Client: The target is UPF0260 protein ENM98_02175 from Pseudomonadota: MTDQSDKSPFWEVKRLSEMSPTEWESLCDGCAKCCLQKLEDLDGAVYYTDLACHLLDADCCQCTDYQNRQQRVPSCVMLTPEDVDRFDWLPPTCSYRRIAEGRGLPAWHPLITGDATSTRSSGFSVQGRALVLAQPLDSSTDVDWEAHLVDWPLEESA

The starting nanobody, numbered sequentially, is: QVQLQESGGGSVQAGGSLTLSCAASGYTFSNYAMGWFRQAPGKENEGVAAISPSGRRTTYADSVKGRFTISRDNAKDTVYLRMNSLKPEDTAIYYCASKLFLIDYDGREIYWGQGTQVTVSS

The predicted pose of the binder on its target:
């Protein structure tokens, strides 16, 4: 006889480098916070804006062209298990950061709830809070970035 | 292509004042955080002051707080460090630094000027 506590989910027993591509992709909670433009000060402090990549569908929190995202947005973040240094700027709620830090998945994660919408319905996504850009930005774009600073992507709670 | 050129260094008596300037070229200055660092002989490089792209956010090392003021003029692509009440301990080579405020996967590079000497004699 077994119960649910005896099952060892892959994210509790595997290192990130040991995960299959399917397991790796399933860790994403669908929050889409990584599609927000990030800022970094000279001292390395990271800030988030509410400005989102032009490819983001902010209602369902999905990339509208996931397969071609690097070609269309060269600055798009492509995390691999070997890119541990990039984890220091991920939101604290991001599954990849949580697993790398030994914190497991939160109760609202779709792998825990069985509900693909639970990140959004629990208030942990960008839904209703992101301003989707009309076109890509680069270092020459004249935007008042500091007017768009927000704290909620870096918060542990909803 | 990115160029930072410091000026305004020199020798001054303790208690005196100097203003450093850093002229920037080769990029969109208003998207960059700017700062001043210094290195005294035999010491490690230390951050002195930093200013956000808009100028609305400034930070200072504790050792210079209240004596130094960082500012920027985005119309002239220039950042300034006004140094008052100078002490012999402020003697160092002062470096202008610039960093793209946007964080992209390869956008974490800091650009440096060549430095300007400040000497404070007692």
């Amino acid at each position: 006889m077994t119960d649910q506590s005896d099952k060892s989910p892959f994210w509790e027993v595997k290192r990130l480098s040991e995960m299959s591509p399917t397991e790796w992709e399933s860790l994403c909670d669908g929050c889409a916070k990584c599609c927000l433009q990030k800022l970094e000060d000279l001292d390395g402090a990271v800030y988030y804006t509410d400005l989102a990549c032009h490819l983001l569908d902010a209602d369902c929190c999905q990339c509208t062209d996931y397969q071609n995202r690097q070609q269309r947005v060269p600055s798009c973040v492509m995390l691999t298990p070997e890119d541990v240094d990039r984890f220091d700027w991920l939101p604290p709620t991001c599954s990849y950061r949580r697993i790398a830090e030994g914190r497991g998945l939160p109760a609202w994660h779709p792998l825990i709830t069985g509900d693909a919408t639970s990140t959004r319905s629990s208030g942990f996504s960008v839904q209703g809070r992101a301003l989707v850009l009309a076109q890509p930005l680069d270092s020459s774009t004249d935007v008042d970035w500091e007017a768009h600073l927000v704290d909620w992507p870096l918060e542990e709670s909803a | 292509q990115v160029q930072l050129q410091e000026s305004g260094g020199g020798s001054v008596q303790a208690g005196g004042s100097l203003t450093l300037s850093c002229a920037a070229s080769g990029y969109t200055f208003s998207n960059y955080a700017m700062g001043w660092f210094r290195q005294a002989p035999g010491k490690e490089n230390e951050g002195v002051a930093a200013i956000s792209p808009s100028g609305r956010r400034t930070t200072y090392a504790d050792s210079v707080k209240g004596r130094f003021t960082i500012s920027r003029d985005n119309a002239k692509d220039t950042v300034y460090l006004r140094m008052n009440s100078l002490k012999p301990e402020d003697t160092a080579i002062y470096y202008c630094a610039s960093k793209l405020f946007l964080i992209d996967y390869d956008g974490r590079e800091i650009y440096w000027g060549q430095g300007t000497q400040v000497t404070v004699s007692s």

Consultant: Every structure and binding change here comes from computation rather than measurement.

Client: Is binding gained or reduced with Ala97Phe, Phe101Asn and Ile110Ser in CDR3?

Consultant: Reduced, the prediction says. Asn101 keeps the backbone hydrogen bond to target Glu40 but loses the ring's packing against target Leu39, Glu40, Asp41 and Glu146. Positions 97 and 110 let go of target Leu42. Lost nonpolar contact may explain this, though no mutation is isolated.

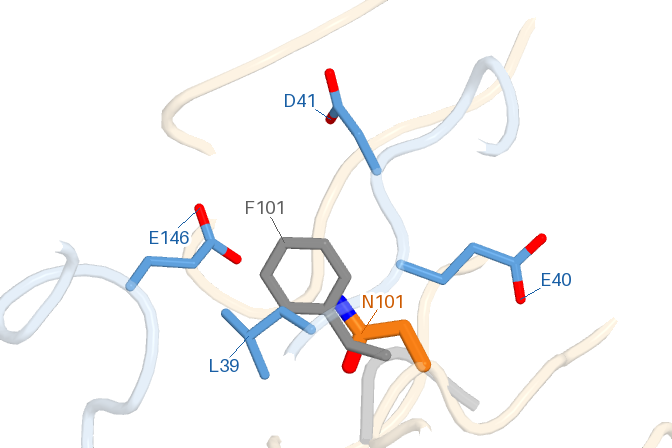
Phe101Asn beside target Leu39, Glu40, Asp41 and Glu146, with the old side chain gray, the new orange and the target blue. Only one of the repeated predictions is pictured each time, with dashes for its possible hydrogen bonds; the discussion ignores those that don't recur across predictions.

Client: What verdict would you give Ser52Asn in CDR2?

Consultant: Unfavourable; predicted binding goes down. Either residue hydrogen-bonds to target Glu146, but the binder's Ser54 backbone and Phe101 lose contacts with that glutamate. The larger amide may crowd it, despite new salt bridges elsewhere.

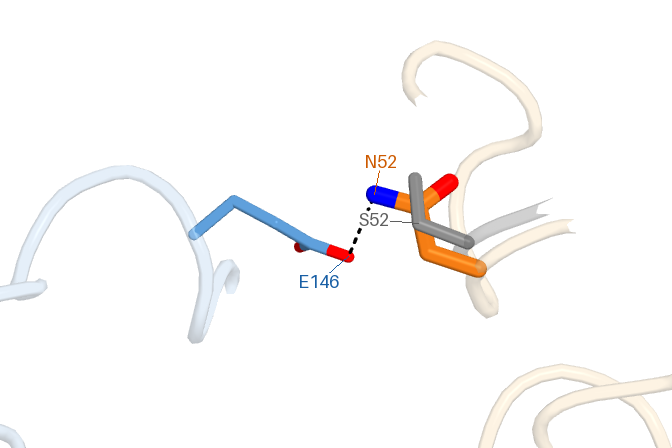
Ser52Asn beside target Glu146.

Client: What happens to binding with Asn31Lys, Arg57Tyr and Ile110Pro?

Consultant: It likely goes down. In CDR1, Asn31 hydrogen-bonds to target Ser139, Thr141 and Trp145, while lysine keeps only Thr141. Tyr57 settles against target Leu149 and Pro110 still meets Leu42, but the binder's Arg108 loses its salt bridge to target Glu40.

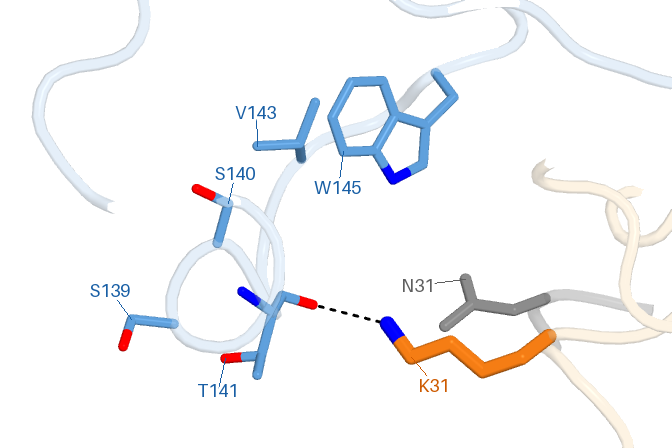
Asn31Lys near target Ser139, Thr141 and Trp145.

Client: Would Ile103Leu in CDR3 disrupt binding?

Consultant: No, it is predicted to enhance binding, and this candidate becomes the parent. Both residues pair backbones with target Lys38 and lie along its strand. Leucine trades target Val46 for Trp89, and branching farther from the backbone may ease its fit.

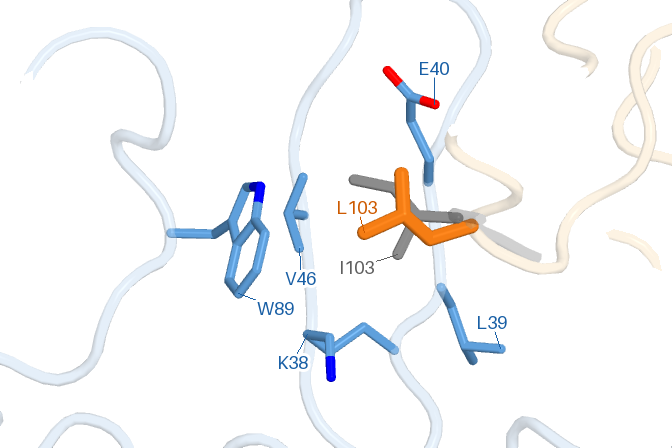
Ile103Leu among target Lys38, Leu39, Glu40, Val46 and Trp89.

Client: Would Ala33Val, Phe101Tyr and Asp106Tyr be a gain or a loss?

Consultant: A predicted gain, and all three carry forward. Val33 rests against target Leu42, which alanine only grazes, and Tyr101 keeps most of phenylalanine's contacts. Asp106 has no stable partner, whereas Tyr106 lies against target Ser75 and Val77 and hydrogen-bonds to Gln70 and the Met78 backbone. That new patch plausibly helps, but the credit can't be divided.

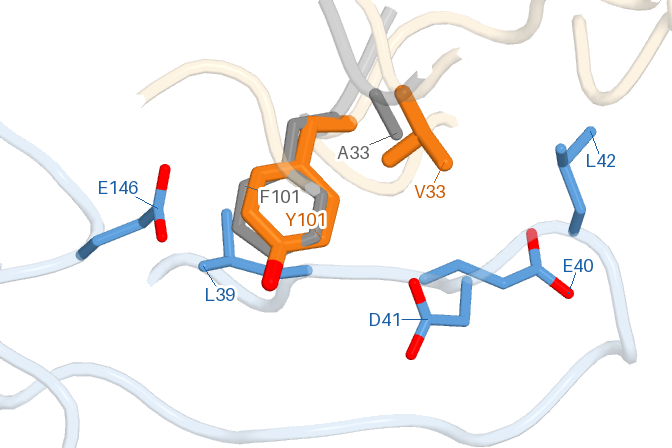
Phe101Tyr and Ala33Val near target Leu39, Glu40, Leu42 and Glu146.

Client: Does Leu102Tyr raise or reduce binding?

Consultant: It reduces modelled binding. Leucine nestles among target Gln37, Leu39, Leu137 and Trp145. Tyrosine adds a hydrogen bond to the target's Asp138 backbone but loses Leu39, while the binder's Tyr105 and Tyr106 shed contacts. The ring may displace the loop.

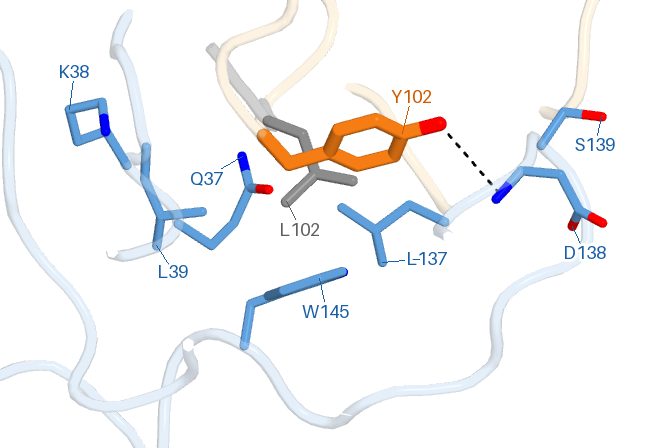
Leu102Tyr among target Gln37, Leu39, Leu137, Asp138 and Trp145.

Client: What is your verdict on Ser98Tyr?

Consultant: Neutral; predicted binding is about flat, so the parent stays. Both residues merely brush target Leu42, suggesting that this CDR3 position contributes little.

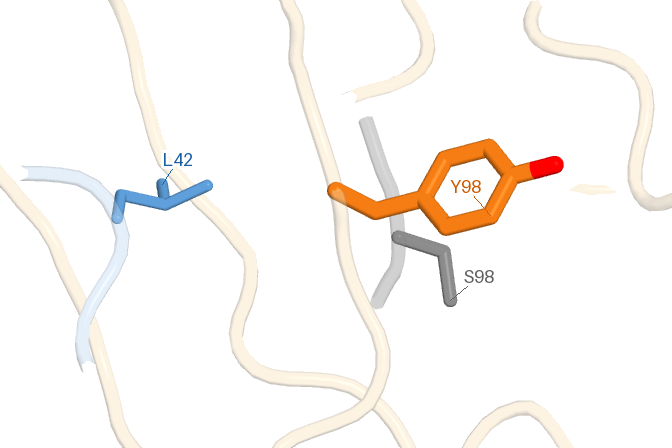
Ser98Tyr near target Leu42.

Client: What happens in the Leu103Ile variant?

Consultant: Binding likely drops sharply. Isoleucine keeps the packing against target Lys38, Glu40 and Val46, but loses a backbone hydrogen bond that leucine makes to target Gln37 in this parent. Branching right beside the backbone may constrain the loop.

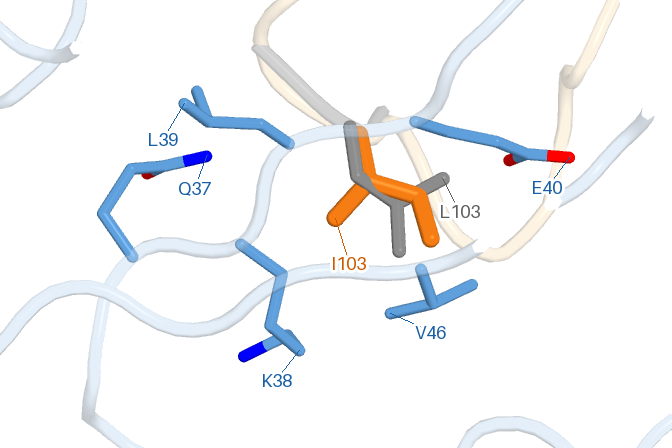
Leu103Ile beside target Gln37, Lys38, Glu40 and Val46.

Client: Would Val33Ile, Ser98Thr and Tyr101Thr disrupt binding?

Consultant: No, predicted binding looks undisturbed, and the parent stands. Thr101 gives up the ring's packing but retains the backbone bond to target Glu40. Ile33 reaches target Asp41 as well as Leu42, and Thr98 makes no lasting contact. Gains and losses may cancel.

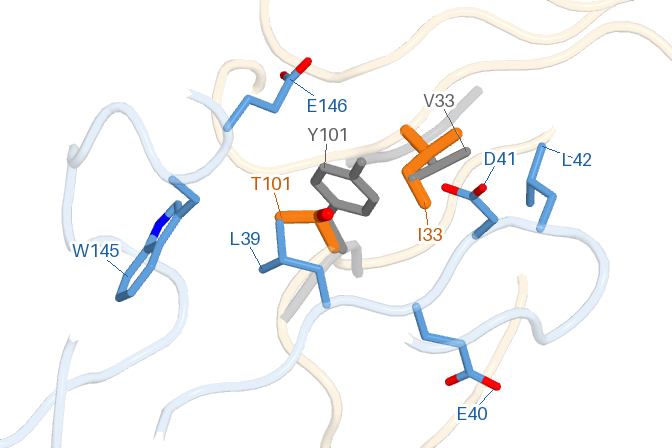
Tyr101Thr and Val33Ile near target Leu39, Glu40, Asp41, Leu42 and Glu146.

Client: Would Leu103Val be a gain or a loss?

Consultant: A large predicted loss. Valine touches target Leu39 and Trp89 but loses Val46 and the Gln37 bond, and the binder's Tyr106 leaves target Val77. Valine is beta-branched like isoleucine, which again points to shape.

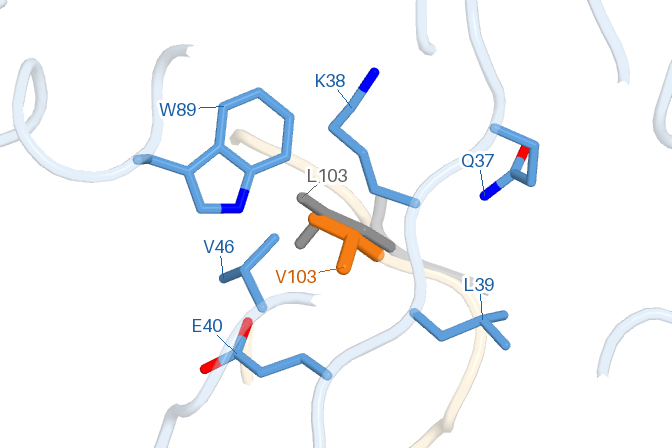
Leu103Val among target Gln37, Leu39, Val46 and Trp89.

Client: Is binding gained or reduced with Leu103Met?

Consultant: Gained, by prediction, making this the new parent. Methionine keeps the backbone pairing with target Lys38 and spans Leu39, Glu40, Val46 and Trp89, a fit its flexible, unbranched chain probably allows. It also lacks the Gln37 bond, so that bond alone can't explain the isoleucine and valine results.

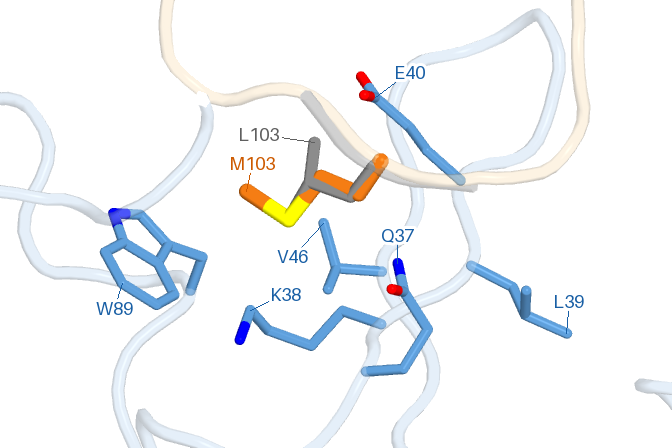
Leu103Met among target Lys38, Leu39, Glu40, Val46 and Trp89.

Client: How would you judge Val33Leu, Ser54Arg and Lys99His?

Consultant: Very unfavourable; computed binding falls steeply. His99 bonds to the target backbone from Glu40 to Leu42 but forfeits lysine's salt bridge to Glu40. Arg54 exchanges serine's side-chain bond to target Glu146 for a salt bridge to Asp142, and Leu33 adds target Asp41. The new contacts apparently don't compensate, though the culprit is uncertain.

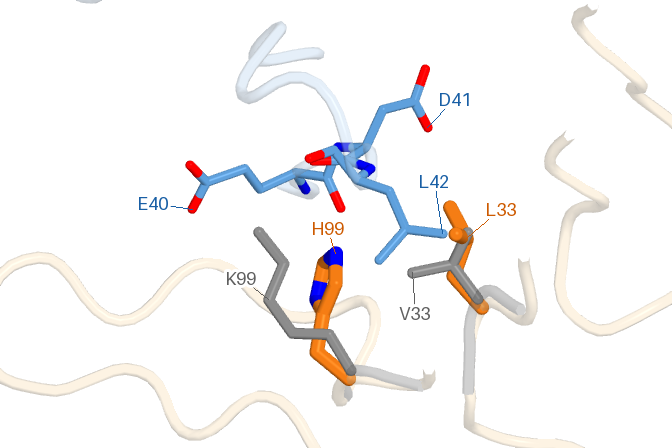
Lys99His and Val33Leu beside target Glu40, Asp41 and Leu42.

Client: What happens with Tyr105Leu?

Consultant: Binding likely goes down. Leucine still touches target Val77 and Trp89, but loses tyrosine's packing against Asp83 and Arg86 and its hydrogen bond to Asp83. This partly polar patch seems to suit a ring with a hydroxyl.

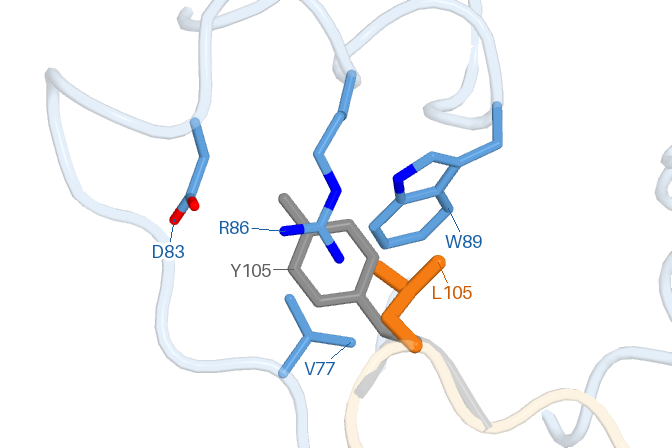
Tyr105Leu among target Val77, Asp83, Arg86 and Trp89.

Client: Would Val33Phe, Met103Ile and Tyr106Asp disrupt binding?

Consultant: Yes, severely, in the model. Phe33 spreads across target Leu39 to Leu42, but Ile103 loses the backbone pairing with target Lys38, and Asp106 abandons target Gln70, Val77 and Met78. Isoleucine's earlier showing makes it a suspect, without clearing the others.

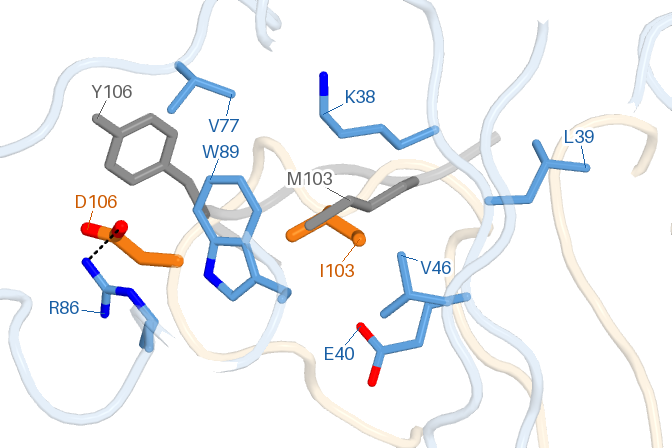
Met103Ile and Tyr106Asp near target Lys38, Leu39, Val77 and Trp89.

Client: Are Val33Tyr, Tyr101Trp and Tyr106Glu a gain or a loss?

Consultant: A large predicted loss. Glu106 loses tyrosine's partners and only skims target Ser139. Trp101 drops target Asp41 and Trp145, while Tyr33 picks up Asp41. Emptying the patch around target Val77 and crowding its strand could both contribute.

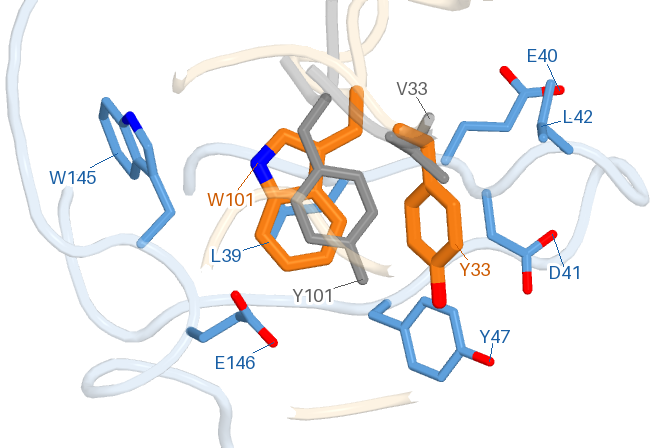
Tyr101Trp and Val33Tyr near target Glu40, Asp41, Leu42 and Trp145.

Client: Does Asp104Ala raise or reduce binding?

Consultant: It reduces predicted binding. Aspartate only brushes target Glu40 and Ser75, and alanine has no firm partner, so local contacts don't explain it. The binder's Asn31 also loses its contacts, perhaps through an indirect shift.

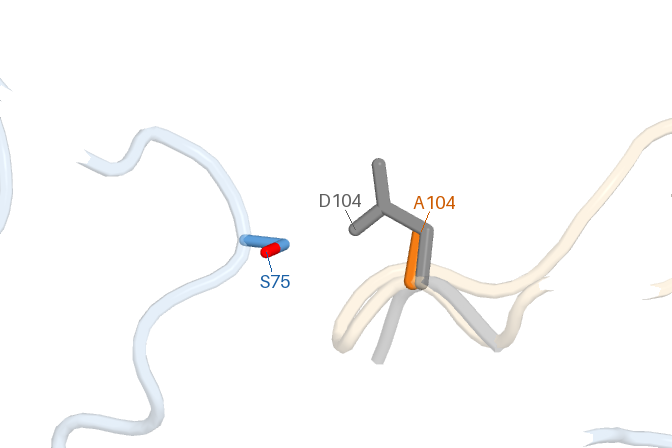
Asp104Ala near target Ser75.

Client: What verdict would you give Tyr32Lys, Ser54Ala and Asp104Ile?

Consultant: Strongly unfavourable; predicted binding plunges. Ala54 lacks the hydroxyl that bonds to target Glu146, Lys32 loses a faint touch on target Ser139, and the binder's Asn31 disengages. Ile104 gains contact with target Ser75, apparently too little to offset this.

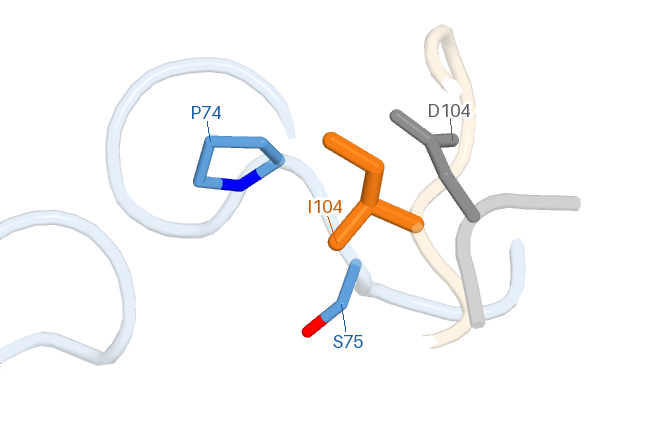
Asp104Ile beside target Pro74 and Ser75.

Client: Which design comes out best?

Consultant: The parent carrying Ala33Val, Phe101Tyr, Ile103Met and Asp106Tyr. It is predicted to bind far better than the start, with a confidently modelled interface.

Its sequence is: QVQLQESGGGSVQAGGSLTLSCAASGYTFSNYVMGWFRQAPGKENEGVAAISPSGRRTTYADSVKGRFTISRDNAKDTVYLRMNSLKPEDTAIYYCASKLYLMDYYGREIYWGQGTQVTVSS

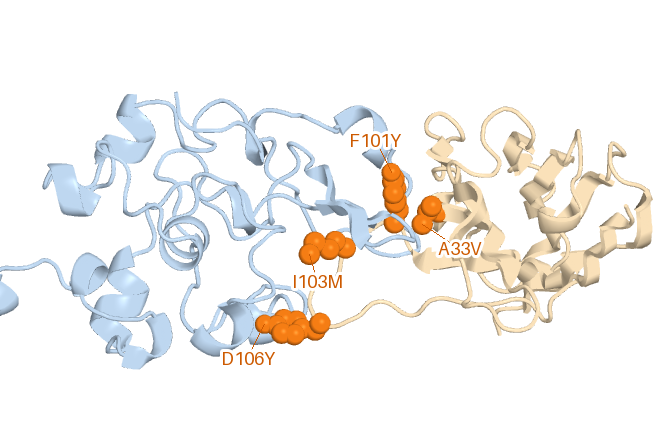
The final complex, with the target pale blue, the binder pale orange and the changed side chains as orange spheres.

Client: What does this target want from a binder?

Consultant: The predictions favour a CDR3 whose positions 101 and 103 pair backbones with target Glu40 and Lys38. Position 103 gives the clearest lesson: methionine does best, then leucine, with beta-branched isoleucine and valine to be avoided. Leucine beats tyrosine at 102, beside target Trp145, while Tyr105 supplies both packing and a hydrogen bond to target Asp83. Ser52 is preferred over asparagine at target Glu146, and Asp104 over alanine for unclear reasons.

Evidence from combined mutations is weaker. It favours Tyr106 over an acidic residue near target Val77, valine or isoleucine at 33 against target Leu42, and Lys99 opposite target Glu40. Tyr101 packs broadly, although threonine is tolerated in one combination. The predictions also favour keeping the small hydrogen-bonding Asn31 and Ser54, and they caution against adding bulk merely to touch more of the target.